Scientist: The target is the immunoglobulin domain-containing protein oig-4 from Caenorhabditis elegans.

Target sequence: RGGRRGGKGKGKSNLQFAQVAEFSLVQTVLSDNRSAQIITGSHFSQTYRLGYKLLIICKARGDPRPTIKWYKEGAEIQPKASIHYYEKPIENDTIWSKLEVDPATMGDQGVYACVANNPHGVMAKNFKAEYTY

Starting minibinder: MSERERLRLPLTEEDREELIEILVAILAENPEFGLDEPISFNGLVAELIYNLDKYKMSPETRERVRRFLERVQGR

Computed backbone of the complex, before any changes:
């Protein structure tokens, strides 16, 4: 068992990925620094006020520079006038991206995700958006 | 690494796009489940082959995974 994991992952509830890690080790996730990695993102809990903006940010790095896509409830976000996407390449390996919903309504609640990918791998983060009055 | 963990399937760009959509569907159905580390596309395929029962998923998502695996393993 140890042999199949090379590096030490820490991580959340052990072993979700690391169930593969080791080795070569090793090699899966931790063995390729070129894989797309989300290095900064908004907090998981995203509270917004009705009629104001919902803003979620994701920044990723990799070689080649990753692309970022946004999803809601497991699917591509349907276009509508309140939804805007912004992105900015940074250096040769990093991209910053923002999903903006303005104005945000009750129907904009739910689980959003940003997914960063390049030829070497993928990383994703969830965000739970909930409105307040 | 066992031979399962060294699985290497040829994946087209379309396959990688479908894997991302499958990943996102699973994450939406398991909101608190996070990916704190990147994973390779072949690593994600291996996770779907060998560890699928760890995830809650709707029948639709499970069928989507089944069809994807049948396609890529049948080539």
């Amino acid at each position: 068992r140890g042999g199949r994991r090379g590096g030490k992952g820490k991580g959340k509830s052990n072993l979700q990925f690391a169930q593969v890690a080791e080795f070569s080790l090793v090699q899966t996730v931790l063995s390729d620094n070129r894989s797309a990695q989300i290095i900064t993102g908004s907090h998981f809990s995203q509270t917004y006020r009705l009629g104001y903006k919902l803003l979620i940010i994701c920044k990723a790095r990799g070689d080649p520079r990753p692309t970022i896509k946004w999803y809601k409830e497991g699917a591509e976000i349907q276009p509508k006038a309140s939804i805007h996407y912004y992105e900015k390449p940074i250096e040769n390996d990093t991209i910053w991206s923002k999903l903006e919903v303005d104005p945000a309504t009750m129907g904009d609640q739910g689980v959003y995700a940003c997914v960063a990918n390049n030829p070497h791998g993928v990383m994703a983060k969830n965000f739970k958006a909930e409105y307040t009055y | 690494m066992s031979e399962r963990e060294r699985l290497r399937l040829p994946l087209t760009e379309e396959d990688r796009e479908e894997l991302i959509e499958i990943l996102v569907a699973i994450l939406a159905e398991n909101p608190e489940f996070g990916l704190d580390e990147p994973i390779s596309f072949n690593g994600l395929v291996a996770e779907l082959i060998y560890n699928l029962d760890k995830y809650k998923m709707s029948p639709e998502t499970r069928e989507r995974v089944r069809r994807f695996l049948e396609r890529v393993q049948g080539r």

All structures and binding outcomes here are computed predictions, not measurements.

What does F to W at position 41, in the binder's third helix, do?

Colleague: The calculation favors it, making it the best design so far. F41 touches only target G121 and V122. The larger W41 also reaches N117 and H120 and hydrogen-bonds to the N118 and P119 backbone, so its size and ring NH probably both help.

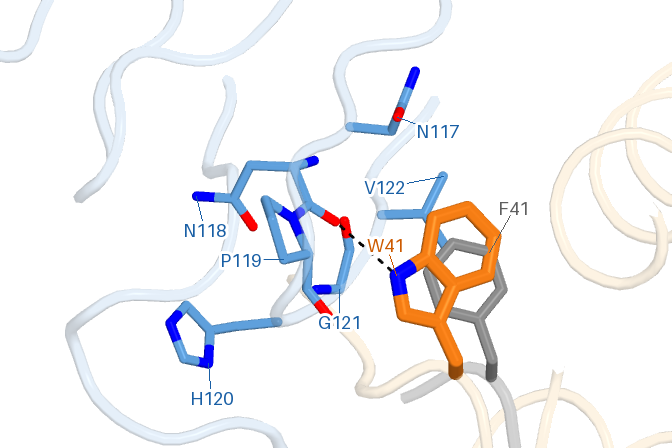
F to W at position 41, old side chain gray and new orange, with target N117 through V122 in blue. Only one of the repeated predictions is pictured each time, with dashes for its possible hydrogen bonds; the description keeps to bonds found in a majority of the models.

Scientist: What about E to K at loop position 37, with W to F at position 41?

Colleague: That scores below the best design so far. K37 meets target S24, but F41 gives up tryptophan's hydrogen bonds, the likely cost given the previous variant.

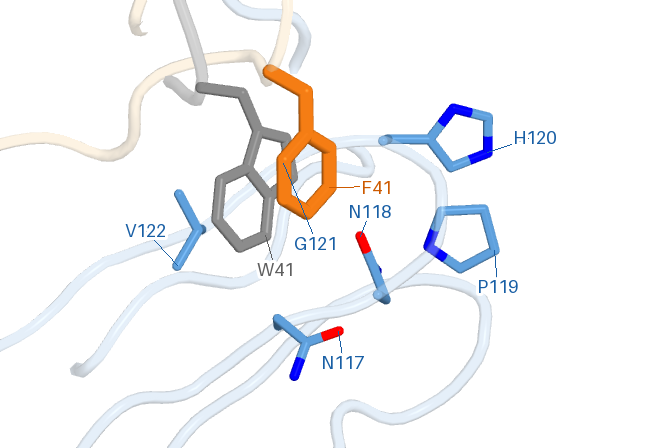
W to F at position 41, with target N117 through V122.

Scientist: And E to Q at position 37, with A to V at position 46 and K to P at position 54 in helix 3?

Colleague: The set is predicted to be harmless, without benefit, and is dropped. Q37 hydrogen-bonds to target Q16, V46 reaches target F23 and Q27, and P54 has no lasting contact. Extra contacts need not improve a design.

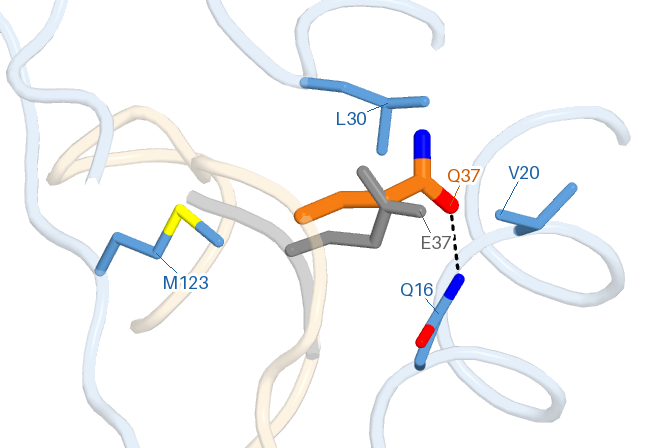
E to Q at position 37, with target Q16, V20, L30 and M123.

Scientist: How does K to R at position 54 fare alone?

Colleague: It scores about level, so lysine stays. Arginine rests against target V20, where lysine has no steady partner, to no evident advantage.

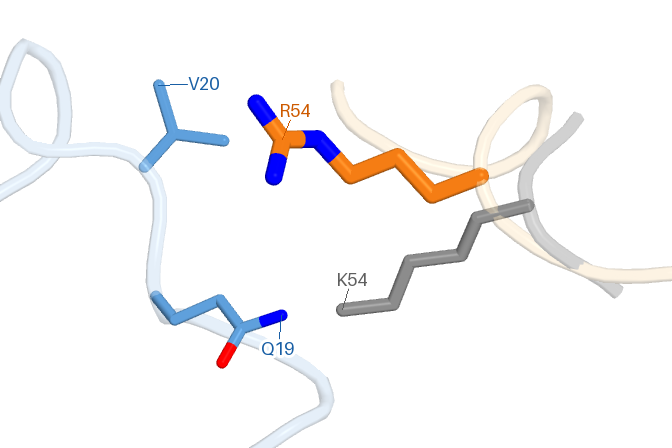
K to R at position 54, with target Q19 and V20.

Scientist: And W to Y at position 41?

Colleague: The modelled interaction is essentially unchanged, and W41 stays. Tyrosine also hydrogen-bonds to the target backbone, at N118 and G121. This suggests the site suits an aromatic ring with a donor group, which phenylalanine lacks.

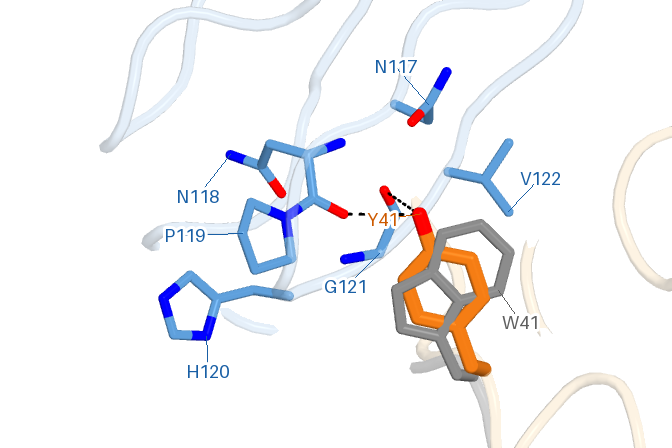
W to Y at position 41, with target N117 through V122 and the old binder overlaid on the new pose.

Scientist: What about A to Y at position 28, in helix 2, with W to F at position 41?

Colleague: The pair is disfavored. Y28 adds a hydrogen bond to target E73, but F41 again has none, and binder I20 leaves target Y71 and V115. Losing tryptophan may mask whatever Y28 contributes.

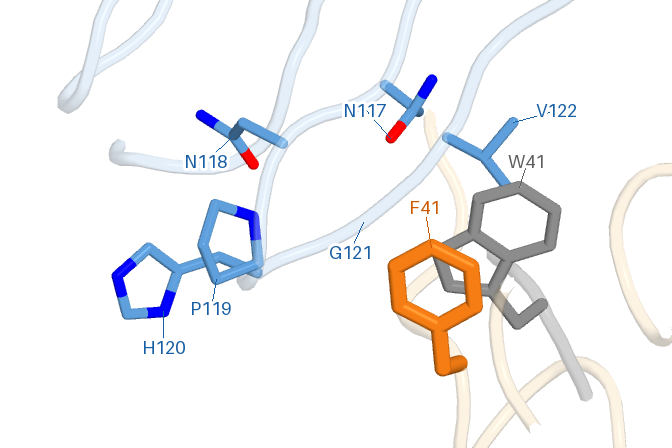
W to F at position 41, beside target N117 through V122.

Scientist: Take M to L at position 1 and P to M at position 31, both in loops, with G to V at position 43 in helix 3.

Colleague: This variant scores slightly above the best design so far and replaces it. M31 trades proline's contact with target V111 for N14, keeping its backbone hydrogen bond to N126. V43 reaches target V26, giving a hydrophobic contact that glycine lacks, while L1 holds no contact. No single edit can be credited.

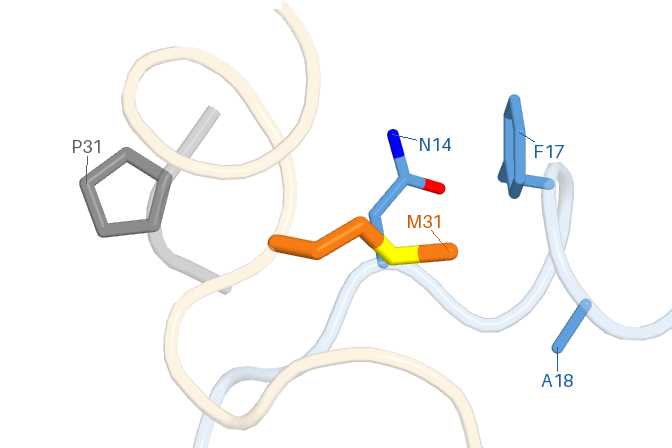
P to M at position 31, with target N14, F17 and A18 and the old binder overlaid on the new pose.

Scientist: What does P to K at loop position 38 do?

Colleague: The modelled interaction gets weaker. Like proline, lysine touches target Q37 and M123, and it adds hydrogen bonds to D32 and Q37. However, binder M31 loses its bond to target N126, and binder E32 leaves target F44. Proline's rigidity may hold this loop in place.

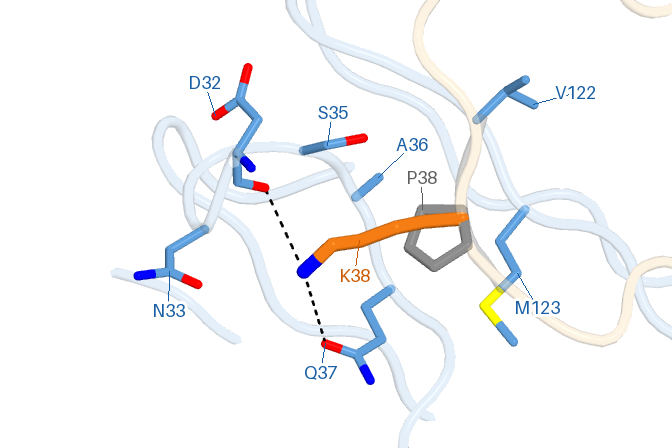
P to K at position 38, with target D32, S35, Q37 and M123.

Scientist: And I to Y at position 20 and A to K at position 28 in helix 2, with L to D at position 44 in helix 3?

Colleague: They score far below the best design so far, and the binder sits differently. Y20 keeps isoleucine's target partners Y71, V115 and N117, adding hydrogen bonds to the K69 and V115 backbone. K28 meets target G74, and D44 only grazes the target. Swapping leucine for a charge could disturb the binder's own packing, but the cause isn't isolated.

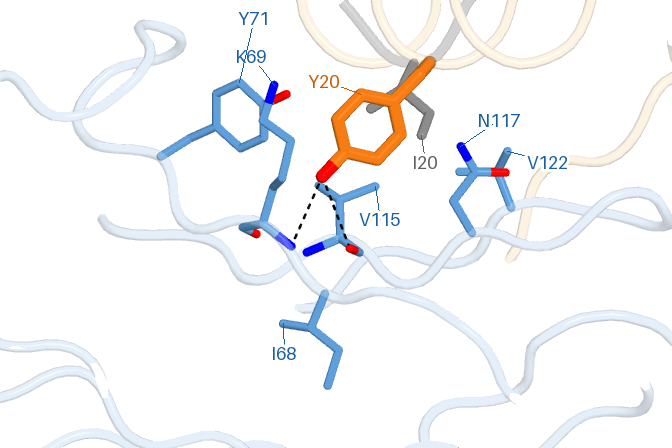
I to Y at position 20, with target K69, Y71, V115 and N117.

Scientist: What about M to P at position 31 with L to M at position 35, in the same loop?

Colleague: The calculation is indifferent, so neither is kept. P31 returns to target V111. M35 lies against target A124 as well as M123, but leucine's backbone pairing with A124 is gone.

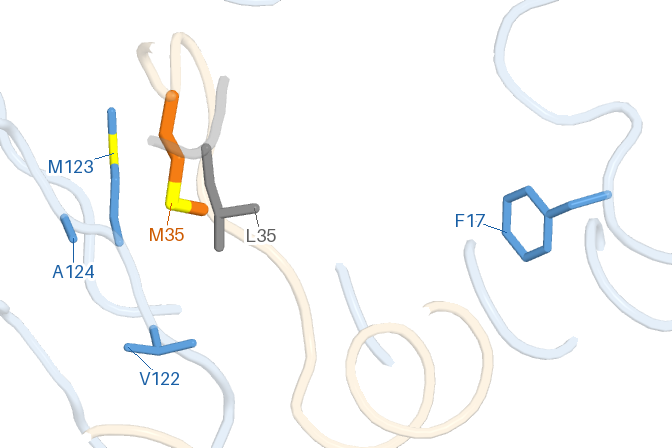
L to M at position 35, with target F17, V122, M123 and A124.

Scientist: And M to P at position 31 with K to R at position 54?

Colleague: That is predicted to be harmful. R54 forms a salt bridge with target E22, but binder E32 and F33 lose their backbone bonds to target N126, although P31 keeps its own. Those loop bonds may matter more than the new charge pair.

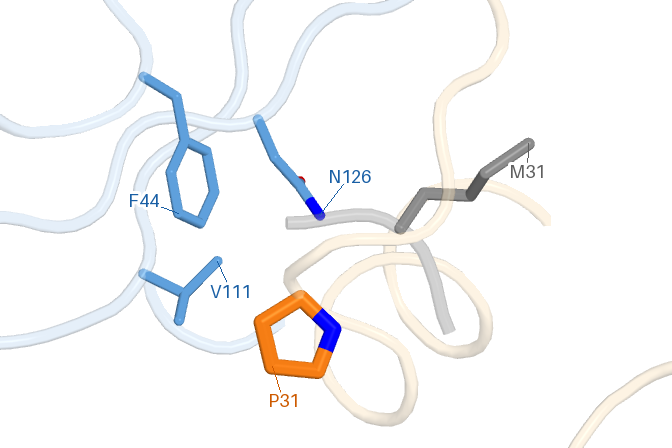
M to P at position 31, with target F44, V111 and N126 and the old binder overlaid on the new pose.

Scientist: How about M to L at position 31 alone?

Colleague: The calculation disfavors it. The side chain moves from target N14 to V111, and binder positions 31 and 32 both lose backbone bonds to target N126. Unbranched, flexible methionine may fit this loop better.

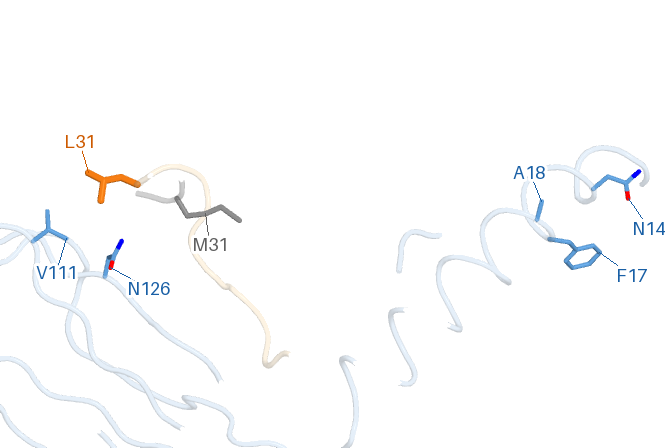
M to L at position 31, with target N14, V111 and N126.

Scientist: What happens with L to M at position 35 and K to R at position 54?

Colleague: The modelled interaction gets slightly stronger, and both carry forward. M35 adds packing against target A124, this time keeping the backbone pairing, while R54 has no stable contact. That packing is a plausible reason, but neither edit appears alone on this design.

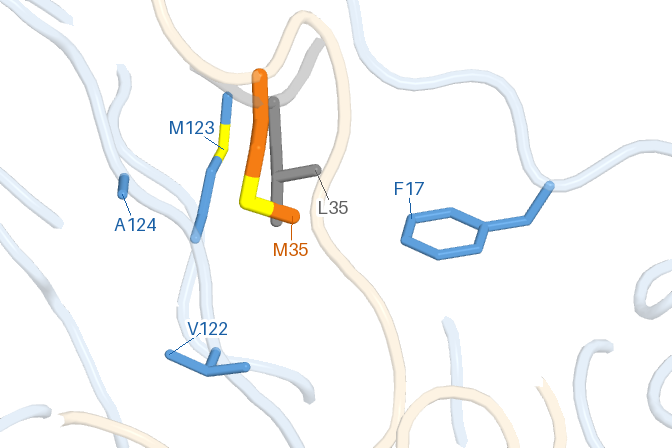
L to M at position 35, beside target F17, V122, M123 and A124.

Scientist: And E to Q at loop position 32?

Colleague: It scores slightly below the best design so far. Glutamine removes the charge, keeps the contacts with target F44 and N126, and adds a hydrogen bond to target R1. The contacts don't explain the dip.

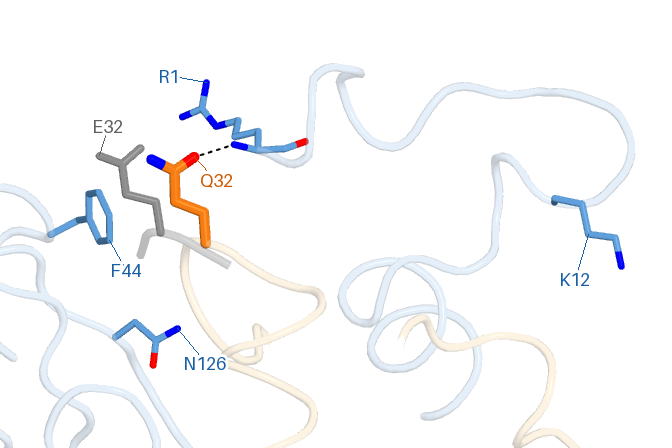
E to Q at position 32, with target R1, K12, F44 and N126.

Scientist: What about F to Q at position 33 with D to S at position 36, also in that loop?

Colleague: The pair is predicted to be very harmful. Q33 retains phenylalanine's contacts with target F44 and N126, but without the aromatic ring, and S36 loses aspartate's salt bridge to target K125. Either loss could be responsible.

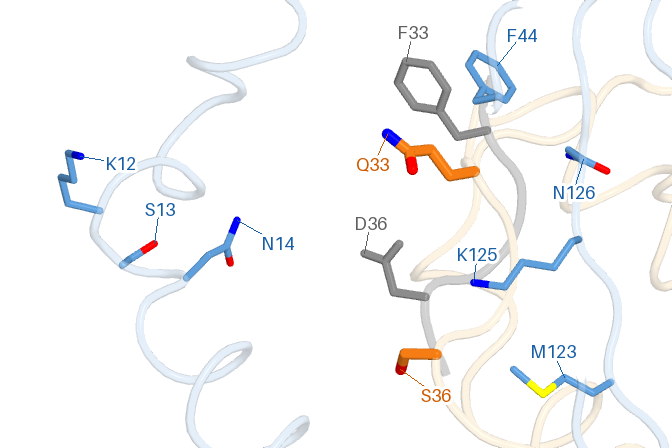
F to Q at position 33 and D to S at position 36, with target F44, M123, K125 and N126.

Scientist: Which design is best overall?

Colleague: The one carrying L1, M31, M35, W41, V43 and R54, which scores far above the start and has a confidently predicted interface.

Its sequence: LSERERLRLPLTEEDREELIEILVAILAENMEFGMDEPISWNVLVAELIYNLDRYKMSPETRERVRRFLERVQGR

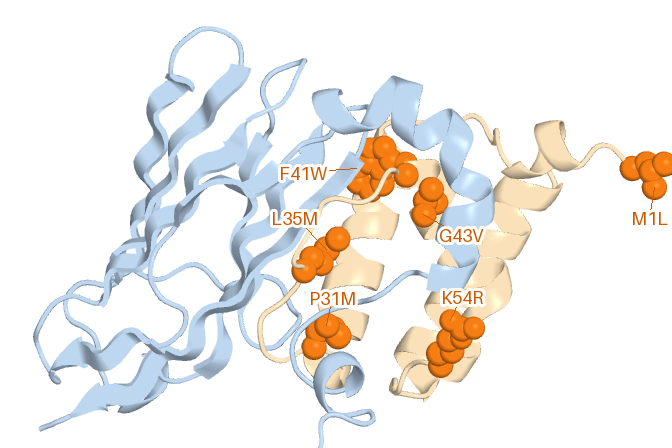
The final complex, target pale blue and binder pale orange, with side chains that differ from the start as orange spheres.

Scientist: So what does this target want from a binder?

Colleague: Most clearly, the predictions favor an aromatic hydrogen-bond donor, W or Y, at binder position 41, against target N118 to G121.

They also favor a loop whose backbone pairs with the target's strand: binder F33 with N126, M35 with A124, and I39 with V122. Methionine at 31, proline at 38 and, slightly, glutamate at 32 beat their single replacements. Support for M35, V43, aromatic F33 and acidic D36 comes only from combined edits. In helix 2, hydrophobic I20, L23 and V24 cover target Y71, V115 and V122.

The predictions argue against F at 41, L at 31, K at 38, replacing F33 and D36 together, and combining Y20, K28 and D44. New contacts that come at the expense of the loop's backbone bonds tend not to pay.